The surface this antibody Fv covers on the UPF0235 protein COU51_00825 is built from the target's N-terminal strand, several neighbouring strands and a short loop. It mixes aliphatic side chains with polar and charged ones. Every structure and binding outcome described here is a computational prediction, not a measurement.

Target sequence: MLINIKVIPNAKREQIKKTESGLRVYVNTPPEGGRANKAVIKLLSKELDVPKSKIEIISGEKSREKIIKINR

Starting design: VH: EVQLVQSGGGLVKPGGSLRLSCAASGITFSGYAMSWVRQAPGKGLEWVSVIGDGGNTRYADSVKGRFTISRDNSKNTLYLQMNSLRAEDTAVYYCARSNILWSPFGGFEYWGQGTLVTVSS VL: DIQMTQSPSSLSASVGDRVTITCRASQSVGANLNWYQQKPGKAPKLLIYAAKYLESGVPSRFSGSGSETEFTLTISSLHPDDFATYYCQQTIPNTPTTFGQGTKVEIK

Co-folded model of the target and the binder:
Amino acid sequence: MLINIKVIPNAKREQIKKTESGLRVYVNTPPEGGRANKAVIKLLSKELDVPKSKIEIISGEKSREKIIKINR
Amino acid sequence: EVQLVQSGGGLVKPGGSLRLSCAASGITFSGYAMSWVRQAPGKGLEWVSVIGDGGNTRYADSVKGRFTISRDNSKNTLYLQMNSLRAEDTAVYYCARSNILWSPFGGFEYWGQGTLVTVSS
Amino acid sequence: DIQMTQSPSSLSASVGDRVTITCRASQSVGANLNWYQQKPGKAPKLLIYAAKYLESGVPSRFSGSGSETEFTLTISSLHPDDFATYYCQQTIPNTPTTFGQGTKVEIK
Repeated sequence: MLINIKVIPNAKREQIKKTESGLRVYVNTPPEGGRANKAVIKLLSKELDVPKSKIEIISGEKSREKIIKINR
Repeated sequence: EVQLVQSGGGLVKPGGSLRLSCAASGITFSGYAMSWVRQAPGKGLEWVSVIGDGGNTRYADSVKGRFTISRDNSKNTLYLQMNSLRAEDTAVYYCARSNILWSPFGGFEYWGQGTLVTVSS
Repeated sequence: DIQMTQSPSSLSASVGDRVTITCRASQSVGANLNWYQQKPGKAPKLLIYAAKYLESGVPSRFSGSGSETEFTLTISSLHPDDFATYYCQQTIPNTPTTFGQGTKVEIK
């Protein structure tokens, strides 16, 4: 399953909000480097109850707009 | 079995109108963008229009103002209203569903069987 | 609009051949590129999405590579079922999606 997300870095709280245009994923890490991406995968794993190994960023690795593959 | 079943094609004179339908069965419709793609005889694929789950629409320049895409999520059905038809609109019309939930941008994972529209005097 | 140009327009090949088709975009599309197979009288079938990811049920002899402006579809060993026309498609946000003109793979 593929989903579109928008990442909001430097957030006060980590959370996921569903909007009409998709999921907004709030992480409290800076936008640069792999830290934000790891935080995104961790938060999606928790909220969707899916192992991290089943979650892959397939597009937008360096972008706030990302396509996520969820295997299962 | 075909998960997107199309209807509504046919022969029409220039200036006429047709409405195409595309009904989804056995696949998720809500949350996904839906597109129309056409193929003139012996030619390649041309994107026509897209409608997102929230109703946002976009059109190819060649059809703007003449074609209207719509959807009814309660009926899992996509529509294309074609007005002021021209000879160059003659094609097989396919409906297609995106492979990305909550995005109008993606690969077309499911396709209807195609509906021939012929615009001829 | 982003123009997608496929090369070659057609080719003849034998069963067992390695086949390579290229697709070039007039500007960068990142990894937002898909590949389709179409047989006469049939709807297109998605093969590859996001440049390199294999659609479910597609044989592993198909692969995709490339990014930005240049992309390649490869069939490692051609099967009789693979004689068809192949299209690339870009899906970059905020522009109309466009297809390449197609590459016809014919039996030699």

Binder residues carry H: for the heavy chain or L: for the light chain, and target residues have no prefix. Numbering is sequential along each chain and follows no antibody scheme. Each trial is compared with the working design, the best so far, and its mutations are dropped unless they improve on it.

The first trial is H:W102Y, in CDR-H3, where the tryptophan lies against I3, K18, G22 and L23. In this variant, the binder's predicted hold on the target is stronger. Tyrosine keeps all of these neighbours and adds a hydrogen bond to N4 involving the backbone. The smaller ring may fit more easily while covering the same patch. H:W102Y enters the working design.

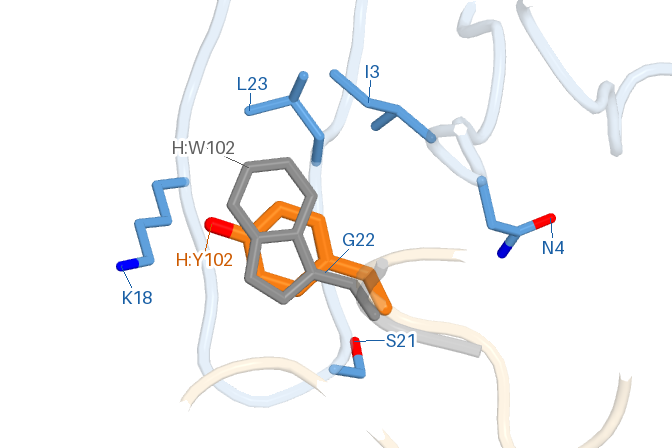
H:W102Y beside I3, N4, K18, S21, G22 and L23, with the old side chain gray, the new one orange and target residues blue. Throughout, dashed lines are the polar contacts of just the one model drawn; the description keeps to bonds found in a majority of the models.

The second trial pairs L:N32R in CDR-L1 with L:Y53R in CDR-L2. L:N32 has no lasting contact, whereas L:Y53 hydrogen-bonds to E56 and rests on E56 and I58. When it comes to this pair, predicted binding gets far worse. The complex cannot be modelled with confidence, so there are no new contacts to interpret, and neither arginine can be singled out.

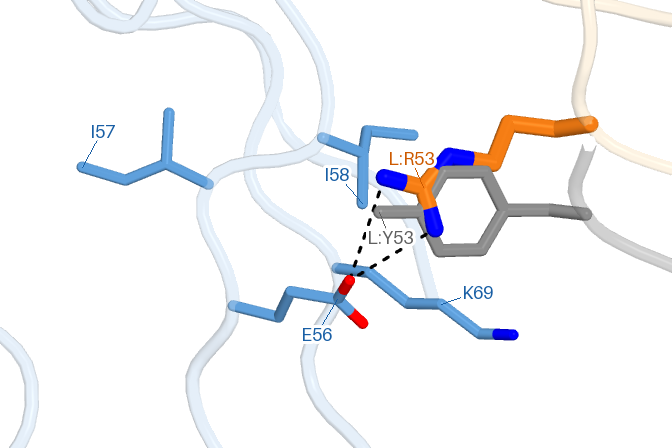
L:Y53R with target residues E56, I57, I58 and K69.

L:Y49R replaces a framework tyrosine that leans on L2. It is likely a large setback. Arginine still reaches L2 but brings a positive charge close to K69, and L:Y53 loses its bond to E56 and its contact with I58. Charge repulsion probably compounds the loss of the ring.

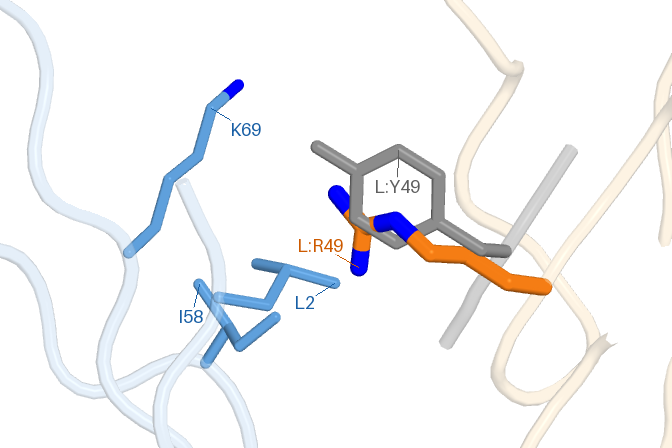
L:Y49R with target residues L2, I58 and K69.

The next trial combines H:G54E in CDR-H2 with L:N32R, at positions that make no consistent contact. The computed result is essentially unaltered binding. H:E54 and its neighbour H:D53 form salt bridges with K18, while L:R32 hydrogen-bonds to N4 and lies along I67. However, H:E54 also approaches the like-charged E20, and CDR-H3 trades its hydrogen bonds with N4 for one with G22. Gains and losses may cancel.

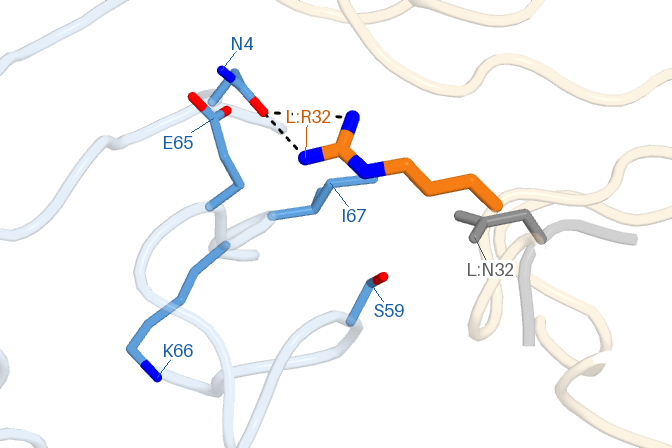
L:N32R with target residues N4, S59, E65, K66 and I67.

H:G54E is next tried with H:N99M in CDR-H3 and L:N94D in CDR-L3. Of the original residues, only H:N99 reaches the target, just brushing L2. Per the model, the combination probably lowers affinity. Each new residue finds a partner: H:E54 pairs with K18, H:M99 meets L2 through packing and a backbone hydrogen bond, and L:D94 bonds to S21. Yet the binder shifts, and CDR-H3 loses packing on I3 and I67 and a backbone bond to N4. The new contacts apparently fail to repay those losses.

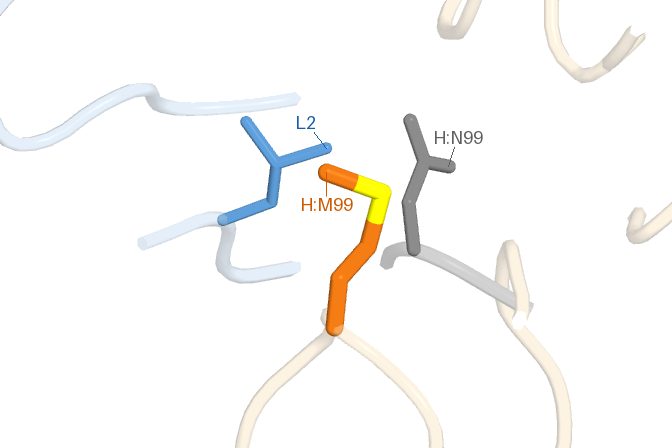
H:N99M with target residue L2.

H:N99Y changes that same lightly touching asparagine on its own. With it, the binder's modelled hold is much weaker. The tyrosine packs against L2 and no other contact is lost, so the contacts do not explain the drop.

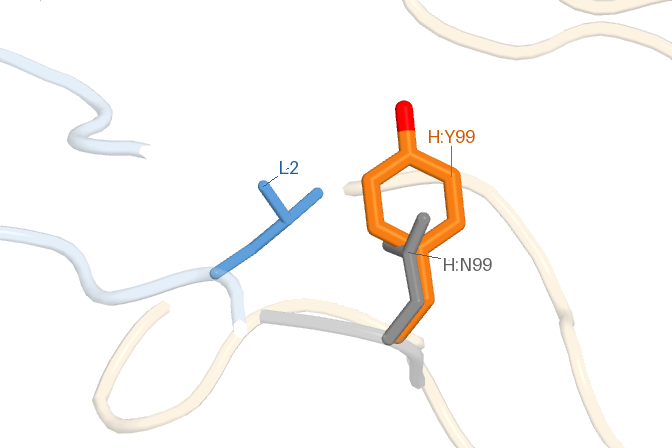
H:N99Y with target residue L2.

H:Y102I replaces the ring that covers I3, K18, G22 and L23. Predicted binding gets worse. Isoleucine touches K18, E20 and G22 but leaves I3 and L23, and N4 loses its contacts with H:101, H:102 and H:103. A short, branched side chain seems unable to span this patch as a ring does.

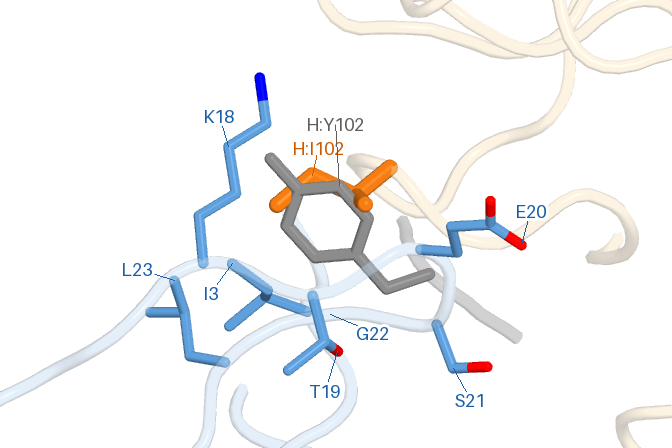
H:Y102I with target residues I3, K18, T19, E20, S21, G22 and L23.

L:Y49G removes the framework side chain that rests on L2. This is likely a setback. Glycine makes no lasting contact, which suggests that covering the nonpolar L2 is useful. The predicted cost is smaller than with arginine, consistent with an extra penalty for positive charge near K69.

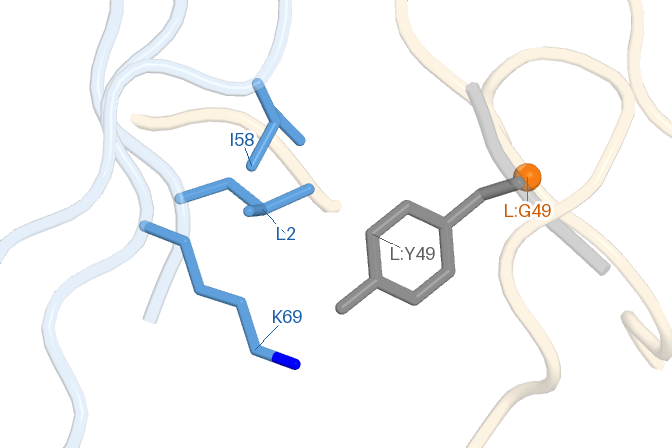
L:Y49G with target residues L2, I58 and K69.

H:I100D alters a CDR-H3 isoleucine nestled among L2, I3, N4 and I67. The computation gives weaker binding. Aspartate hydrogen-bonds to N4 but gives up the packing, the binder moves, and H:L101 loses both I3 and its backbone bond to N4. A carboxylate is costly to strip of water and probably suits this largely nonpolar spot poorly.

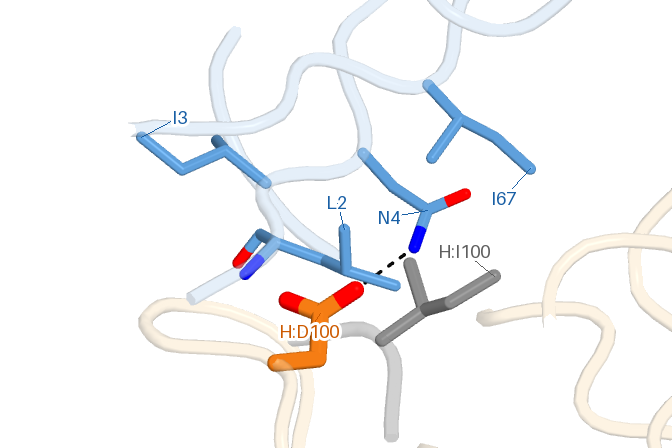
H:I100D with target residues L2, I3, N4 and I67.

L:Y53P replaces the tyrosine that bonds to E56 and lies on I58. Per the model, it probably lowers affinity. Proline keeps neither contact. It lacks the reach and the hydrogen-bond donor that let tyrosine serve an acidic and an aliphatic neighbour at once, and it may also distort the loop.

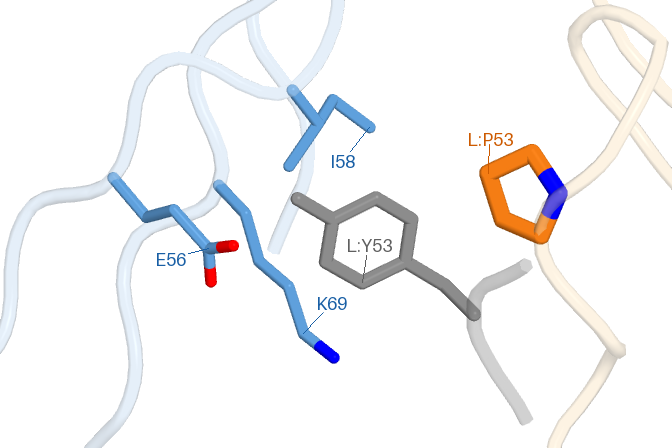
L:Y53P with target residues E56, I58 and K69.

The next trial joins H:I100L, L:N32R and L:P93T, the third of these in CDR-L3. H:I100 contacts L2, I3, N4 and I67, while the two light-chain residues have no regular partner. In this variant, the predicted hold is stronger. H:L100 packs only on L2, L:R32 takes over N4 and I67, and L:T93 grazes N4 and E65. Elsewhere, H:D53 forms a salt bridge with K18, H:N56 meets E20 and H:Y102 bonds to the G22 backbone, although CDR-H3 loses packing on I3 and a backbone bond to N4.

Much of this arrangement also appeared with H:G54E and L:N32R, and here it comes without an added negative charge beside E20. That may help, but this trial cannot divide the credit. All three mutations join the working design.

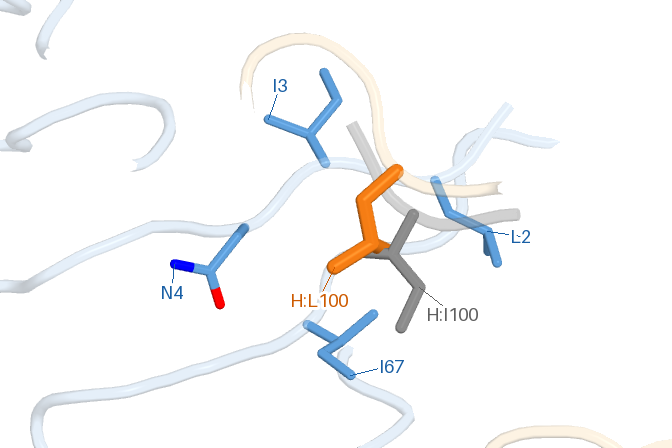
H:I100L with target residues L2, I3, N4 and I67.

H:N56Y in CDR-H2 is then tested with L:Y49S and L:Y53K. In the working design, H:N56 hydrogen-bonds to E20, L:Y49 covers L2 and I58 and bonds to K69, and L:Y53 bonds to E56 and touches I58. When it comes to this set, computed binding gets worse. H:Y56 only packs on E20, L:S49 scarcely reaches L2, and L:K53 lies against K69 instead of pairing with E56. Losing the hydrogen bonds and the cover over I58 is a plausible shared cause.

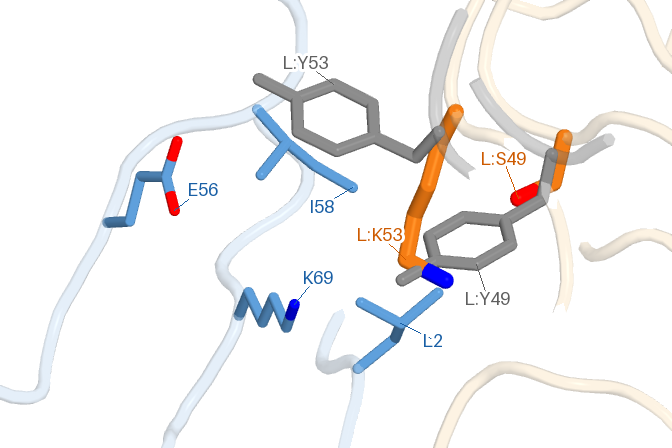
L:Y53K and L:Y49S with target residues L2, E56, I58 and K69.

L:R32N restores the original asparagine in place of the arginine that bonds to N4 and lies along I67. It is likely a large setback. Asparagine only skims S59 and I67, and appears too short to bond to N4. Because this reversion is made alone, it shows that the arginine matters to the working design's predicted binding.

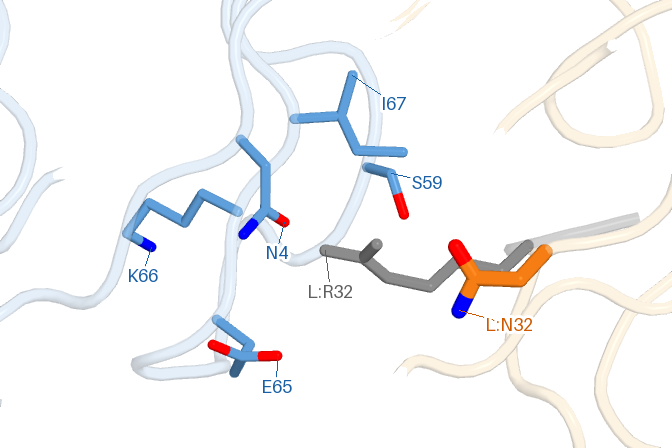
L:R32N with target residues N4, S59, E65, K66 and I67.

H:G31D in CDR-H1 and L:E55Q in CDR-L2 alter residues with no persistent target contact. The computed result is tighter binding. Neither new side chain engages the target, and the only gain is that H:L101 packs on I3 again. An indirect effect on loop shape or charge distribution is possible, but the contacts leave the cause open. Both mutations are carried forward.

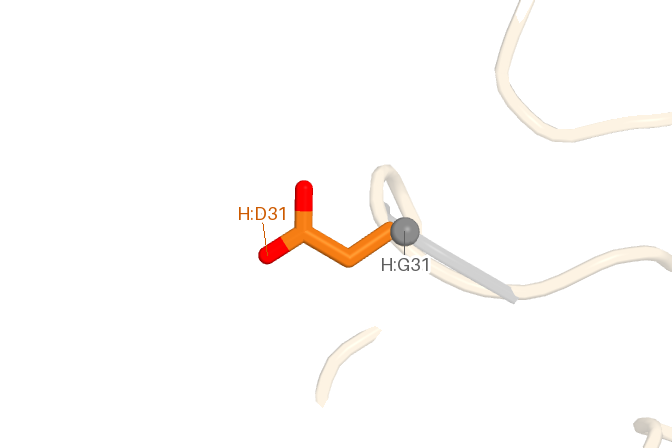
H:G31D, with no target residue near enough to be drawn.

Another trial combines H:Y102H, H:F105N and L:T93S. H:Y102 packs on K18 and L23 and bonds to the G22 backbone, H:F105 in CDR-H3 rests on S21, and L:T93 lightly touches N4 and E65. Per the model, the set probably lowers affinity. Histidine keeps K18 and G22 but misses L23, and H:N105 leaves the target. L:S93 gains a hydrogen bond to E65, which seemingly cannot offset the reduced aromatic packing.

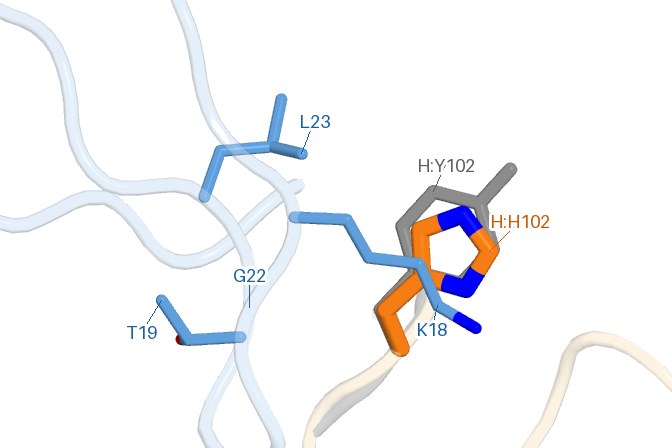
H:Y102H with target residues K18, T19, G22 and L23.

H:L101F and H:Y102F change adjacent CDR-H3 residues. H:L101 packs on M1 and I3 and pairs with the L2 backbone, while H:Y102 engages K18, G22 and L23. In this variant, the modelled hold is weaker. H:F101 reproduces the leucine's contacts, and H:F102 keeps K18 and G22 but loses L23. That loss, the missing hydroxyl or the extra bulk at H:101 could each contribute.

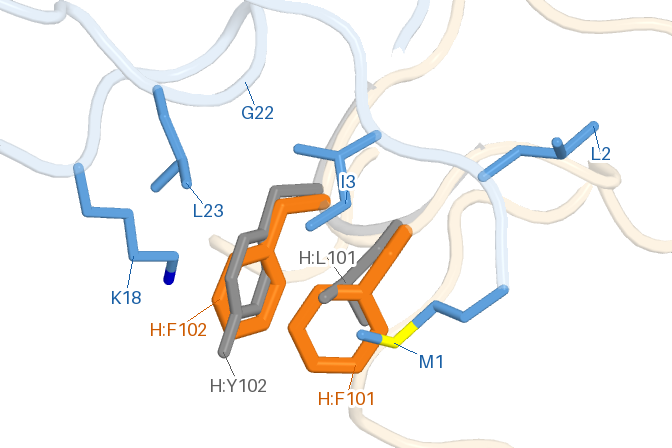
H:Y102F and H:L101F with target residues M1, L2, I3, K18, G22 and L23.

L:R32M exchanges the arginine contacting N4 and I67 for another long side chain. Predicted binding gets far worse. Methionine still lies on I67 but makes no hydrogen bond to N4, and new contacts elsewhere, with S21 and I58, do not compensate. Taken with the asparagine result, this suggests that the position needs both length and a polar, perhaps charged, tip.

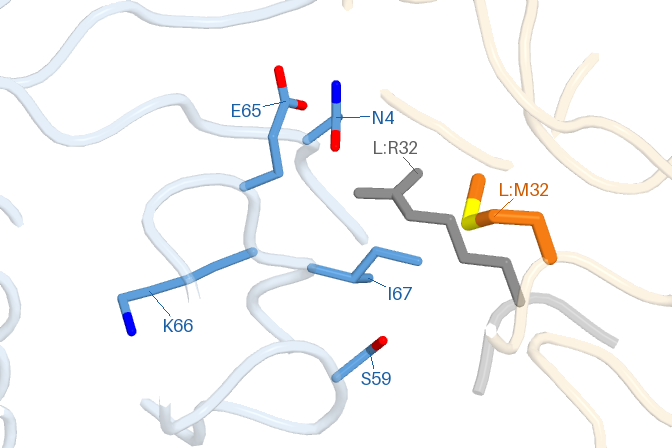
L:R32M with target residues N4, S59, E65, K66 and I67.

H:Y102F is also paired with H:S103G. The tyrosine contacts K18, G22 and L23, and the serine hydrogen-bonds to the S21 backbone. The pair is likely a large setback. H:F102 packs on all of the tyrosine's partners, but the bonds to G22 and S21 disappear, and H:F105 leaves S21. Glycine may loosen this stretch of CDR-H3, although the two mutations are not separated.

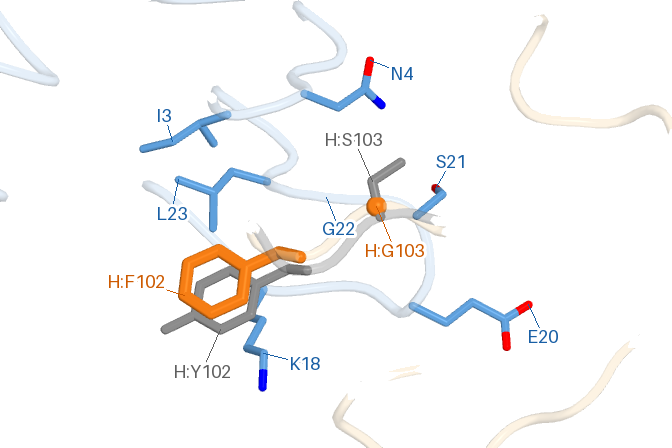
H:Y102F and H:S103G with target residues I3, N4, K18, E20, S21, G22 and L23.

The best design overall carries H:G31D, H:I100L, H:W102Y, L:N32R, L:E55Q and L:P93T. It is predicted to bind far better than the starting design, with moderate confidence in the modelled interface.

Final design: VH: EVQLVQSGGGLVKPGGSLRLSCAASGITFSDYAMSWVRQAPGKGLEWVSVIGDGGNTRYADSVKGRFTISRDNSKNTLYLQMNSLRAEDTAVYYCARSNLLYSPFGGFEYWGQGTLVTVSS VL: DIQMTQSPSSLSASVGDRVTITCRASQSVGARLNWYQQKPGKAPKLLIYAAKYLQSGVPSRFSGSGSETEFTLTISSLHPDDFATYYCQQTITNTPTTFGQGTKVEIK

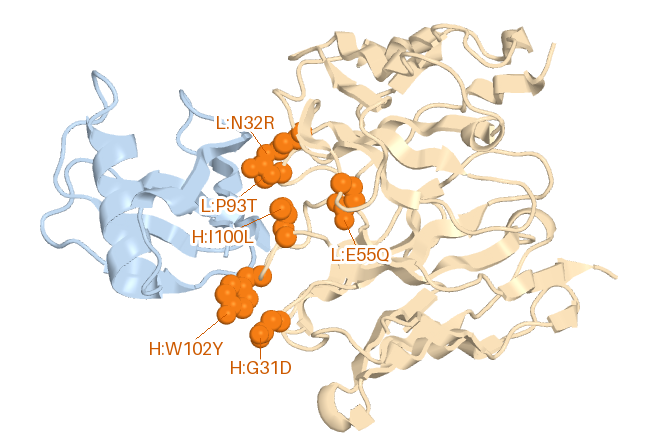
The final complex, with the target pale blue, the binder pale orange and side chains that differ from the start as orange spheres.

For this target, the predictions favor a CDR-H3 that runs along the N-terminal strand, with aliphatic residues at H:100 and H:101 covering M1, L2 and I3. They prefer tyrosine at H:102 against K18 and L23, with hydrogen bonds from H:102 and H:S103 to the backbone of G22 and S21. H:D53 and H:N56 supply polar partners for K18 and E20, though neither is tested alone. On the light chain, they favor arginine at L:32 to reach both N4 and I67, and tyrosines at L:49 and L:53 to cover L2 and I58 while bonding to K69 and E56.

They disfavor positive charge beside K69, aspartate at H:100, tyrosine at H:99, isoleucine at H:102, and a short or nonpolar residue at L:32. Added polar contacts bring no predicted gain in the variants where they come with lost packing and a shifted binder.